Student: How does an antibody grip a surface where lysines and acidic side chains sit among hydrophobic patches and exposed backbone? My target is acetolactate synthase from Gammaproteobacteria.

Target sequence: MTNNKHNETPVAHLSLICTSNSILLERLLQIVRYRGFQVLNMSSNDLDNGDTEVNFLVKGQAKLTTLKKSLETLIDVQQCYLTDDKAKLATLLEMGFSSMNNPFIGNSAQQQAVG

Starting antibody Fv: VH: QVQLQQSGAELVKPGASVKLSCKASGYTFTYEEMYWVKQRPGQGLEWIGEIDPDEGDTNFNEKFKSKATLTVDKSSSTAYMQLSSLTSEDSAVYYCTRTGFSEYWGQGTLVTVSA VL: DIQMTQSPASLSVSVGETVTITCRASENVYNKLAWYQQKQGKSPQLLVYAARNLADGVPSRFSGSGSGTQYSLKINSLQSEDFGSYYCQHYYKGTRTFGGGTKLEIK

Here is the predicted structure of the unmutated complex.
């Protein structure tokens, strides 16, 4: 039996509520790269109230709280939340943020966040 | 499920100190800042300050900077607030709360300062 | 420090009415503003974050609006369970300040 516990680079999910503008995503991605994180997946959705919800699945050796704080310094970032749901992270790694229904990728069931 | 469990009520004498605890569970303790709120009987809410549980950095309402000391113990996922040089003005309910989109509040700790 | 002026201090209304509570910041807080409800004897609960985003489980009769220095919480079709105190809070520039509160009483 192998107990192979790697010191793997941690993966995290950041969820942001932002004020919409034409350069928002570019500025967010610049900060993510500047702080030494790789983007594994990303989504951006305009909300009915005029804000934009942005989700990142990131991987990196640097401190996640430093990334969070750097994103929060932006005027356009209203909130930035780190998710700590390991089951949700596993689902996001396997299925991504586009795990909602997409008829061109085949059958899929929306993975819903529960409690 | 996220929970913030606060320590029990305190009855203390003027001039003493008290240390309140807030034990977090159901999330990664270091991902979100913990902040503390004071509410005197029949009064509104006052922000005391906050602590970054990862780095230990604090930020205070100037009114409380000399009154309150914030610390954390990462190994037990517990935040602490020490109130010093107690007076009757410090008699209040004290709440801990975690920042983020899904915000959670402790149940409150009543501190009564009485001779 | 950024001052938060909340009005009215109290409000007496009937079930079914629409209520608006306002909050003015002494400077632009860039939509970094939250609204809380506190029922007697209970911890505060988040209603709205980022000025206009409802927290999970909050009924759609609640809404937040505003920008810059002026923000509002609106309760459409008031229900009896909405009785309690309401607070705005900014969280801009690494500090947090609550408004003075609004006590909502059923007429």
């Amino acid at each position: 039996m192998t107990n192979n516990k790697h010191n793997e680079t941690p993966v995290a999910h950041l969820s942001l509520i932002c004020t919409s503008n034409s350069i928002l995503l570019e500025r967010l991605l610049q900060i993510v790269r500047y702080r030494g994180f790789q983007v594994l997946n990303m989504s951006s959705n305009d909300l009915d109230n005029g804000d934009t919800e942005v989700n990142f699945l990131v991987k990196g050796q640097a401190k996640l709280t430093t990334l969070k704080k750097s994103l929060e310094t932006l005027i356009d970032v209203q909130q930035c939340y780190l998710t700590d749901d390991k089951a949700k992270l596993a689902t996001l790694l396997e299925m991504g943020f586009s795990s909602m229904n997409n008829p061109f990728i085949g059958n899929s069931a929306q993975q819903q966040a529960v409690g | 499920q996220v929970q913030l469990q606060q320590s029990g009520a305190e009855l203390v004498k003027p001039g003493a100190s008290v240390k309140l605890s807030c034990k977090a569970s159901g999330y990664t303790f270091t991902y979100e800042e913990m902040y503390w709120v004071k509410q005197r009987p029949g009064q509104g809410l006052e922000w005391i300050g906050e602590i970054d549980p990862d780095e230990g950095d604090t930020n205070f309402n100037e009114k409380f900077k000399s009154k309150a000391t914030l610390t954390v113990d990462k190994s037990s996922s517990t935040a602490y607030m020490q109130l010093s040089s107690l007076t009757s003005e410090d008699s209040a309910v004290y709440y801990c709360t975690r920042t983020g989109f899904s915000e959670y509040w402790g149940q409150g700790t009543l501190v009564t300062v009485s001779a | 420090d950024i001052q938060m002026t909340q009005s009215p201090a109290s409000l007496s209304v009937s079930v079914g009415e629409t209520v608006t509570i306002t909050c003015r910041a002494s400077e632009n807080v860039y939509n970094k503003l939250a609204w809380y409800q506190q029922k007697q004897g209970k911890s505060p609960q988040l209603l709205v974050y980022a000025a206009r985003n409802l927290a999970d489980g909050v009924p759609s009769r609640f809404s937040g609006s505003g920008s810059g220095t002026q923000y509002s919480l609106k309760i459409n079709s008031l229900q009896s369970e909405d009785f309690g105190s309401y607070y705005c809070q900014h969280y801009y520039k690494g500090t947090r300040t609550f408004g003075g509160g609004t006590k909502l009483e059923i007429k």

Tutor: Each patch needs its own chemical partner. All structures and outcomes here are a model's computed guesses, not measurements. Numbering is sequential along each chain; H: and L: mark the antibody's heavy and light chains, and unprefixed residues are the target's.

Student: In CDR-L1, L:Asn31 grazes Thr19 and Gln78, while L:Leu33 has no steady target contact. Does L:Asn31→Lys + L:Leu33→Phe push affinity up or down?

Tutor: Up, by prediction, so this becomes the working design. The lysine forms a salt bridge with Asp51 and rests against Gln78; the phenylalanine stays off the target. Charge pairing is the likely reason, though neither mutation is isolated.

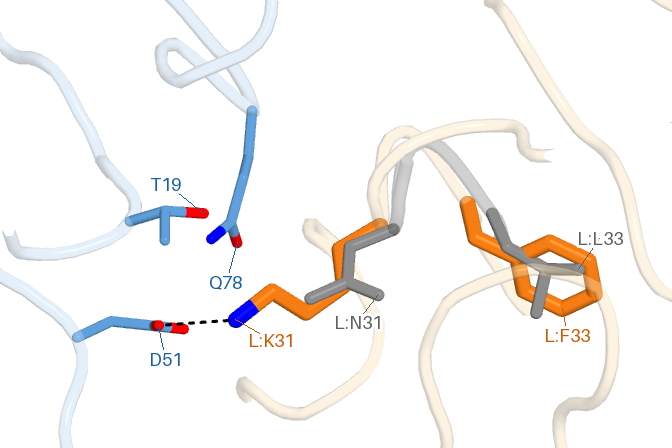
L:Asn31→Lys + L:Leu33→Phe near Thr19, Asp51 and Gln78, with old side chains gray, new ones orange and target residues blue. Each close-up shows one of several predicted models, with close polar atoms joined by dashes; some don't hold up in repeat predictions, and the text doesn't count them.

Student: In CDR-H1, H:Thr28 hydrogen-bonds to Asp84, and H:Tyr31 lies against Leu64, Leu82, Thr83 and Asp84. Is H:Thr28→Tyr + H:Tyr31→Ile worth synthesizing for tighter binding?

Tutor: No, predicted binding is worse. The pose changes: the new tyrosine meets Glu8, Pro10, Val11 and Lys86, while the isoleucine keeps Leu64 and Asp84 but leaves Leu82. The original pair may help seat this loop.

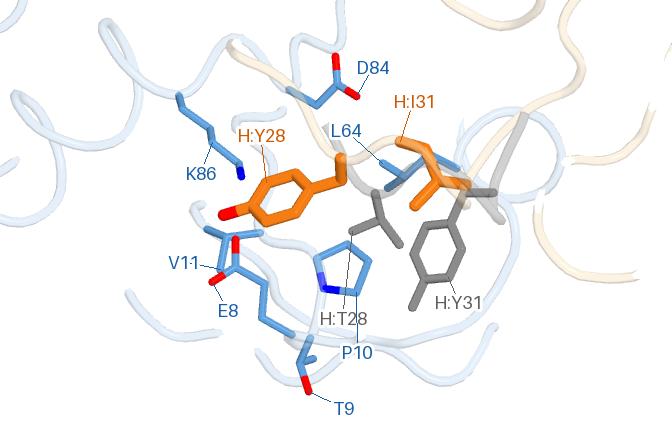
H:Thr28→Tyr + H:Tyr31→Ile near Pro10, Leu64, Asp84 and Lys86, with the old binder laid onto the new pose.

Student: H:Asp57, in CDR-H2, only brushes Lys69. Is H:Asp57→Glu favourable?

Tutor: It is computed to be neutral, so the aspartate stays. Glutamate reaches Lys69 to form a salt bridge, but exposed ion pairs often barely repay the water they displace.

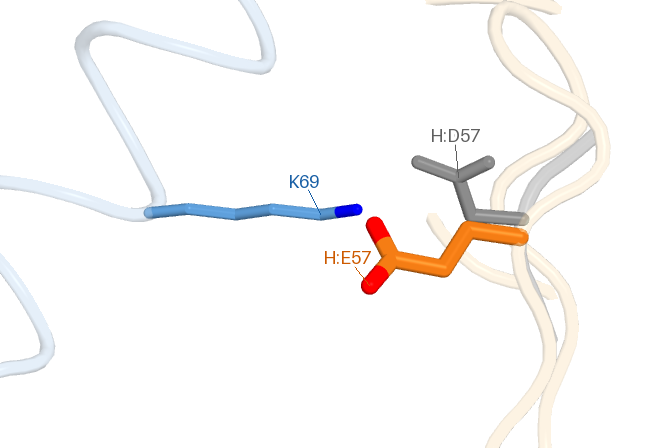
H:Asp57→Glu beside Lys69.

Student: H:Ser102 in CDR-H3 makes no lasting contact, and L:Tyr30 leans on Ile75. Which way does H:Ser102→Ile + L:Tyr30→Ala move affinity?

Tutor: Down, the model says. The isoleucine finds no partner. Alanine still touches Ile75, but presumably covers it less well than a ring.

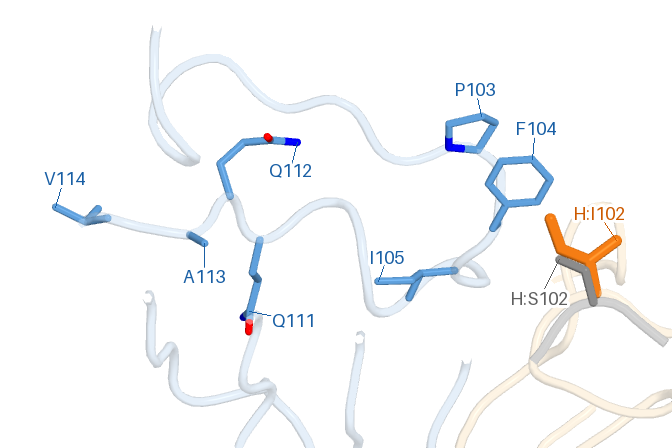
H:Ser102→Ile with target residues Pro103 to Ile105 and Gln111 to Val114.

Student: H:Glu32 pairs with Lys68, touches Tyr81 and hydrogen-bonds to the Leu82 backbone; H:Asp54 pairs with Lys63. Is H:Glu32→Arg + H:Asp54→Glu worth making?

Tutor: Probably not; predicted binding looks unchanged. Arginine keeps the Tyr81 and Leu82 contacts, while the new glutamate only skims Lys63 and Thr65. Both salt bridges vanish, suggesting neither is indispensable.

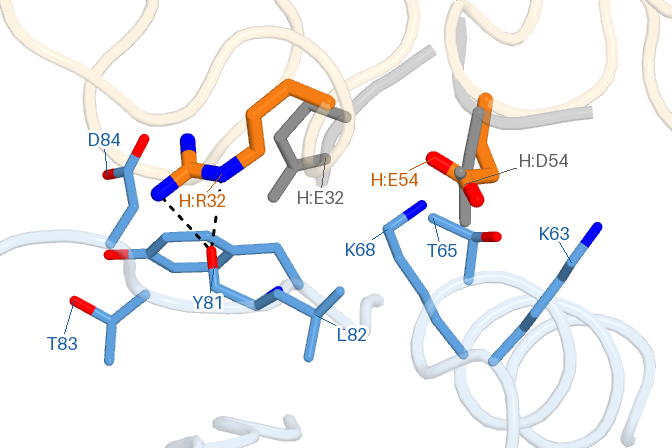
H:Glu32→Arg + H:Asp54→Glu near Lys63, Lys68, Tyr81 and Leu82.

Student: H:Glu103, in CDR-H3, has no regular partner on the target. Would H:Glu103→Gln help?

Tutor: It should neither help nor harm, by prediction. Glutamine also makes no steady contact, so this charge seems to matter little.

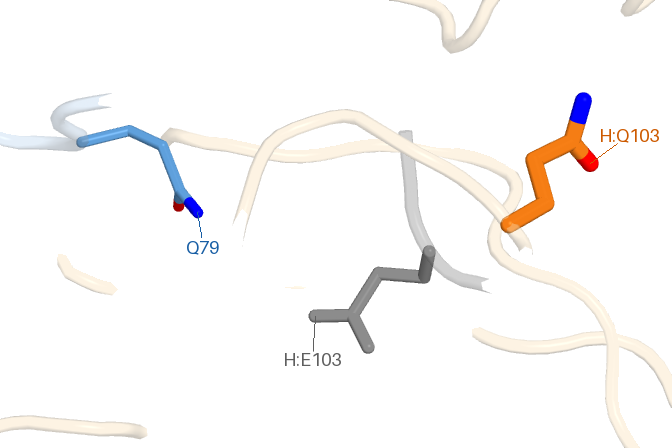
H:Glu103→Gln with Gln79.

Student: Neither H:Ser102 nor L:Leu54, in CDR-L2, engages the target. Does H:Ser102→Val + L:Leu54→Val raise or lower affinity?

Tutor: Neither, it seems from the model. Both valines stay out of contact, though other light-chain contacts shuffle. Tolerance of a branched residue at H:102 hints that the earlier loss came from L:Tyr30→Ala.

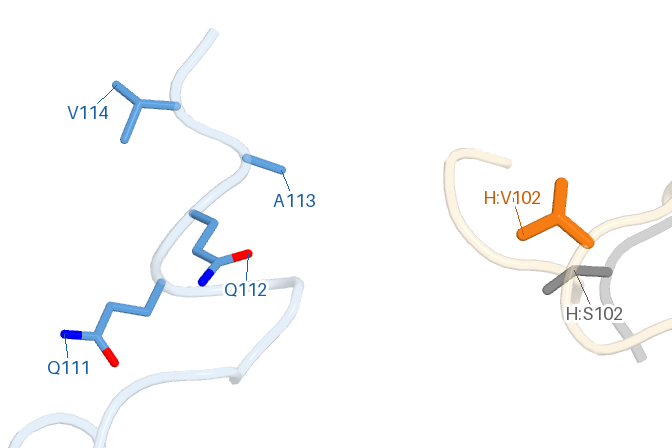
H:Ser102→Val with target residues Gln111 to Val114.

Student: H:Glu32 still contacts Lys68, Tyr81 and Leu82, and the backbone of H:Gly100 in CDR-H3 hydrogen-bonds to Gln79. Should I synthesize H:Glu32→Gln + H:Gly100→Ser?

Tutor: Yes, tighter binding is predicted, and both join the working design. Glutamine keeps the Leu82 backbone bond without the salt bridge; serine merely grazes Lys68, Glu72 and Gln79. These contacts don't explain the gain, and neither mutation can claim it alone.

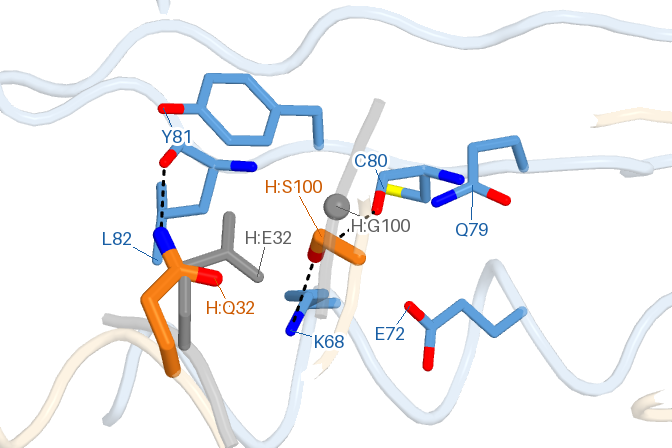
H:Glu32→Gln + H:Gly100→Ser near Lys68, Glu72, Gln79 and Leu82.

Student: H:Thr30 lightly touches Thr65, as H:Arg98 does Tyr81. Is H:Thr30→Phe + H:Arg98→Asp a favourable change?

Tutor: No, it is predicted to be strongly unfavourable. Phenylalanine only brushes His6 and Thr65, aspartate has no steady contact, and H:Asp52 loses its hydrogen bond to Thr65. That seems too little for such a drop; reversing a charge at the base of CDR-H3 may disturb the loop.

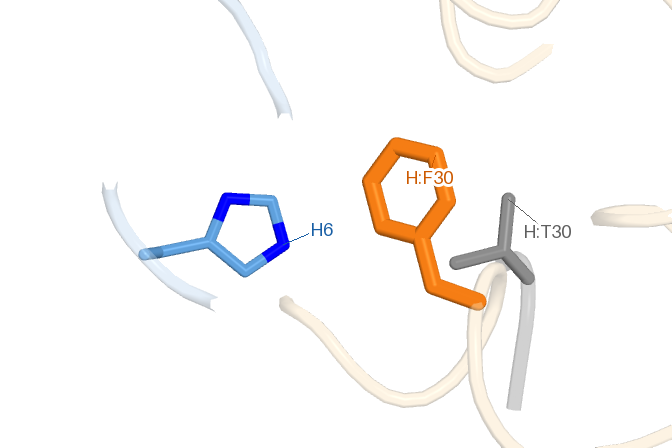
H:Thr30→Phe beside His6.

Student: H:Asp54 pairs with Lys63. L:Lys32 hydrogen-bonds to the backbone of Glu72, Leu74 and Val77, and touches Ile75 and Gln78. Up or down for H:Asp54→Gly + L:Lys32→Arg?

Tutor: Predicted affinity goes down. Glycine abandons Lys63, and arginine keeps the backbone bonds but loses Ile75. Since losing the Lys63 bridge was tolerated before, glycine's flexibility or arginine's broader tip may be responsible.

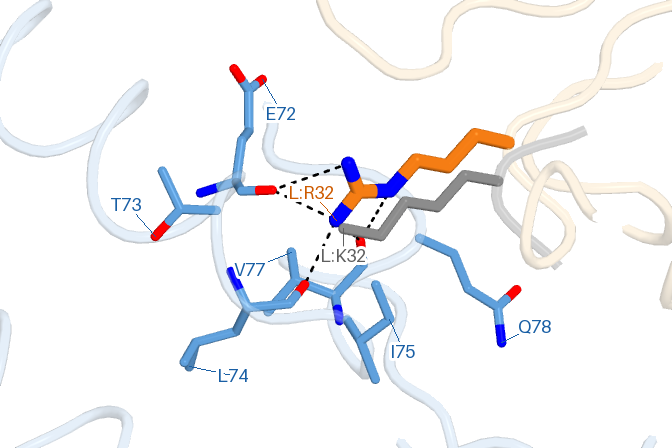
L:Lys32→Arg beside Glu72, Leu74, Ile75, Val77 and Gln78.

Student: H:Tyr27 grazes Asp84, and H:Ser100 skims Lys68, Glu72 and Gln79. Is H:Tyr27→Asn + H:Ser100→Trp worth synthesizing?

Tutor: No, modelled binding is far worse. Asparagine hydrogen-bonds to Asp85 and tryptophan lies against Gln79 and Tyr81, but H:Thr28 slips off Asp84 and H:Asp52 loses its Thr65 bond. Tryptophan may crowd the interface, or CDR-H1 may need its tyrosine for support.

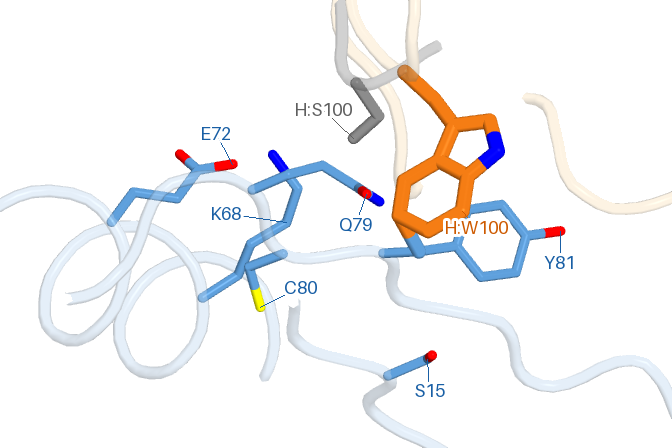
H:Ser100→Trp near Lys68, Glu72, Gln79 and Tyr81.

Student: L:Tyr30 sits against Ile75. Would L:Tyr30→Met be favourable?

Tutor: No, the prediction is unfavourable. Methionine still reaches Ile75, as alanine did. Both variants suggest that a broad, rigid ring suits this spot better.

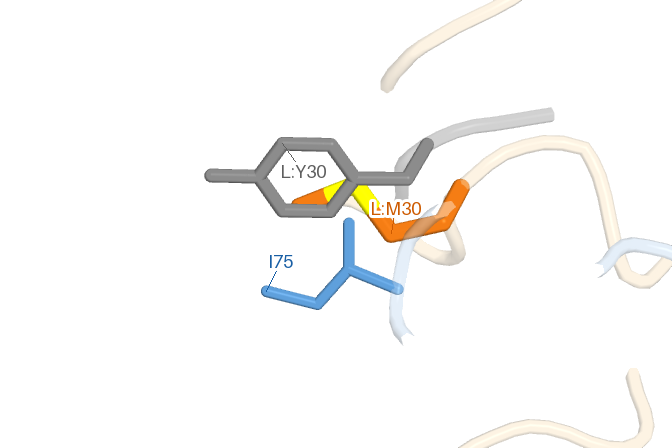
L:Tyr30→Met beside Ile75.

Student: H:Glu33 rests on Lys69, close to the like-charged Glu72. L:Lys31 pairs with Asp51 and touches Gln78. Where does H:Glu33→Asp + L:Lys31→Arg take affinity?

Tutor: Down, according to the model. Aspartate forms a salt bridge with Lys69; arginine keeps Asp51 and hydrogen-bonds to Thr19, but leaves Gln78. H:Asp52 also loses its Thr65 bond. Preserving charge apparently does not preserve fit.

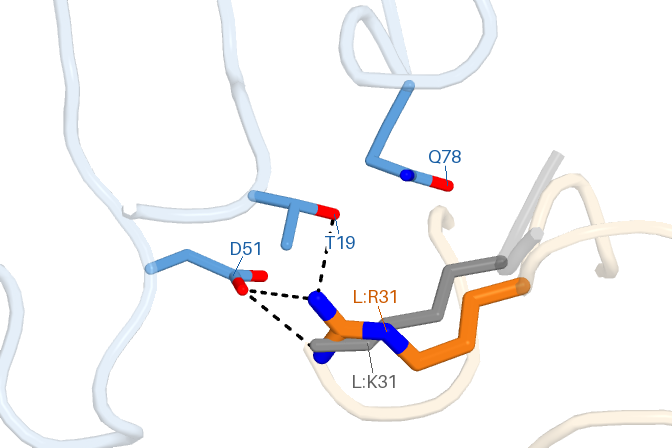
L:Lys31→Arg near Thr19, Asp51 and Gln78.

Student: H:Thr28 touches Asp84 and hydrogen-bonds to it through its own backbone. Is H:Thr28→Ile worth making?

Tutor: Yes, it is expected to bind more tightly and becomes the working design. Isoleucine bonds to Asp84 backbone to backbone and lies against both Asp84 and Lys86. H:Tyr27 settles onto Asp84, while H:Gln32 gains hydrogen bonds to Lys68 and Asp84. The larger branched side chain probably covers lysine's hydrocarbon stem and steadies the loop.

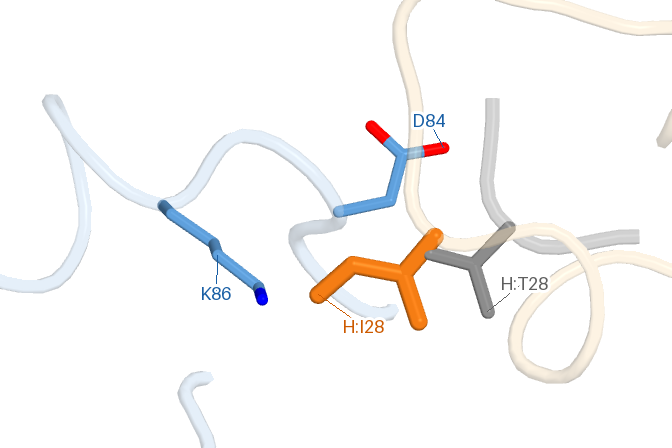
H:Thr28→Ile beside Asp84 and Lys86.

Student: L:Ala50, in CDR-L2, nestles against Ile17 and Gln78. Is L:Ala50→Val favourable?

Tutor: No, it is computed to be unfavourable. Valine adds contact with Gln79, but L:Lys32 loses Ile75 and L:Arg52 loses its bond to the Asn49 backbone. The extra bulk probably nudges its neighbours away.

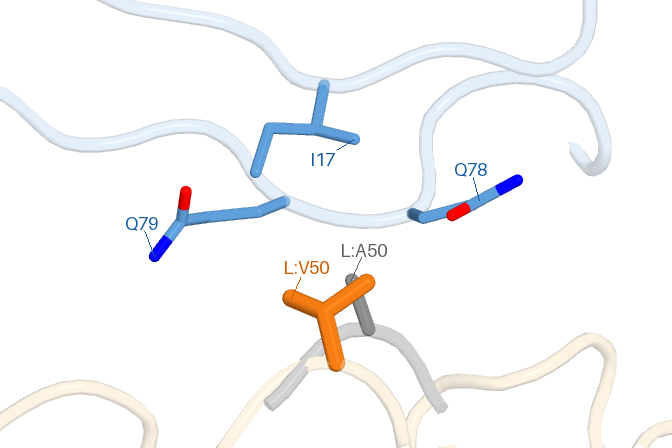
L:Ala50→Val near Ile17, Gln78 and Gln79.

Student: H:Ile28 contacts Asp84 and Lys86, and H:Glu33 now forms a salt bridge with Lys69. Does H:Ile28→Thr + H:Glu33→Tyr push affinity up or down?

Tutor: Down, in the prediction. Threonine scarcely reaches Asp84 or Lys86. Tyrosine lies on Thr65 and Lys69, but both H:33 and H:Asp52 lose their Lys69 bridges. Undoing the isoleucine could account for the drop, so tyrosine's share is unclear.

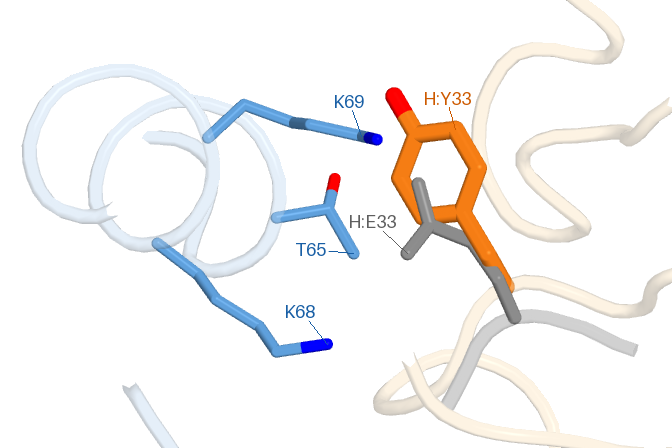
H:Glu33→Tyr near Thr65, Lys68 and Lys69.

Student: Which design is best overall?

Tutor: The one carrying H:Thr28→Ile + H:Glu32→Gln + H:Gly100→Ser + L:Asn31→Lys + L:Leu33→Phe. It is predicted to bind far better than the start, with a confidently modelled interface.

Its sequence: VH: QVQLQQSGAELVKPGASVKLSCKASGYIFTYQEMYWVKQRPGQGLEWIGEIDPDEGDTNFNEKFKSKATLTVDKSSSTAYMQLSSLTSEDSAVYYCTRTSFSEYWGQGTLVTVSA VL: DIQMTQSPASLSVSVGETVTITCRASENVYKKFAWYQQKQGKSPQLLVYAARNLADGVPSRFSGSGSGTQYSLKINSLQSEDFGSYYCQHYYKGTRTFGGGTKLEIK

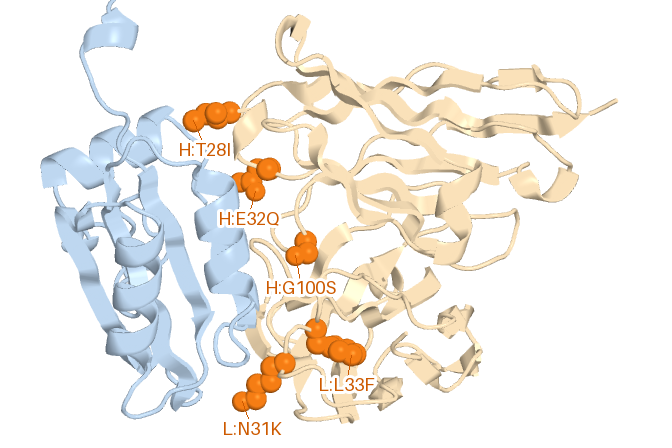
The whole final complex, with the target pale blue, the binder pale orange and side chains that differ from the start as orange spheres.

Student: So what does this target want from a binder?

Tutor: The predictions favour a closely fitted CDR-H1 around Leu82, Asp84 and Lys86: branched, hydrophobic H:Ile28, aromatic H:Tyr27 and H:Tyr31, and hydrogen-bonding H:Gln32, with H:Arg98 nearby pairing with Asp84. Acidic H:Glu33, H:Asp52, H:Asp54 and H:Glu55 face Lys63 and Lys69, though an extra salt bridge there brings no predicted gain.

On the light chain, they favour positive L:Lys31 and L:Arg52 at Asp51, L:Lys32 against exposed backbone, an aromatic L:Tyr30 on Ile75 and a small L:Ala50 by Ile17.

They argue against enlarging L:50 or replacing the L:30 ring. With less certainty, because these mutations came in pairs, they also disfavour tryptophan at H:100, an acid at H:98, losing the CDR-H1 tyrosines and swapping the CDR-L1 lysines for arginine.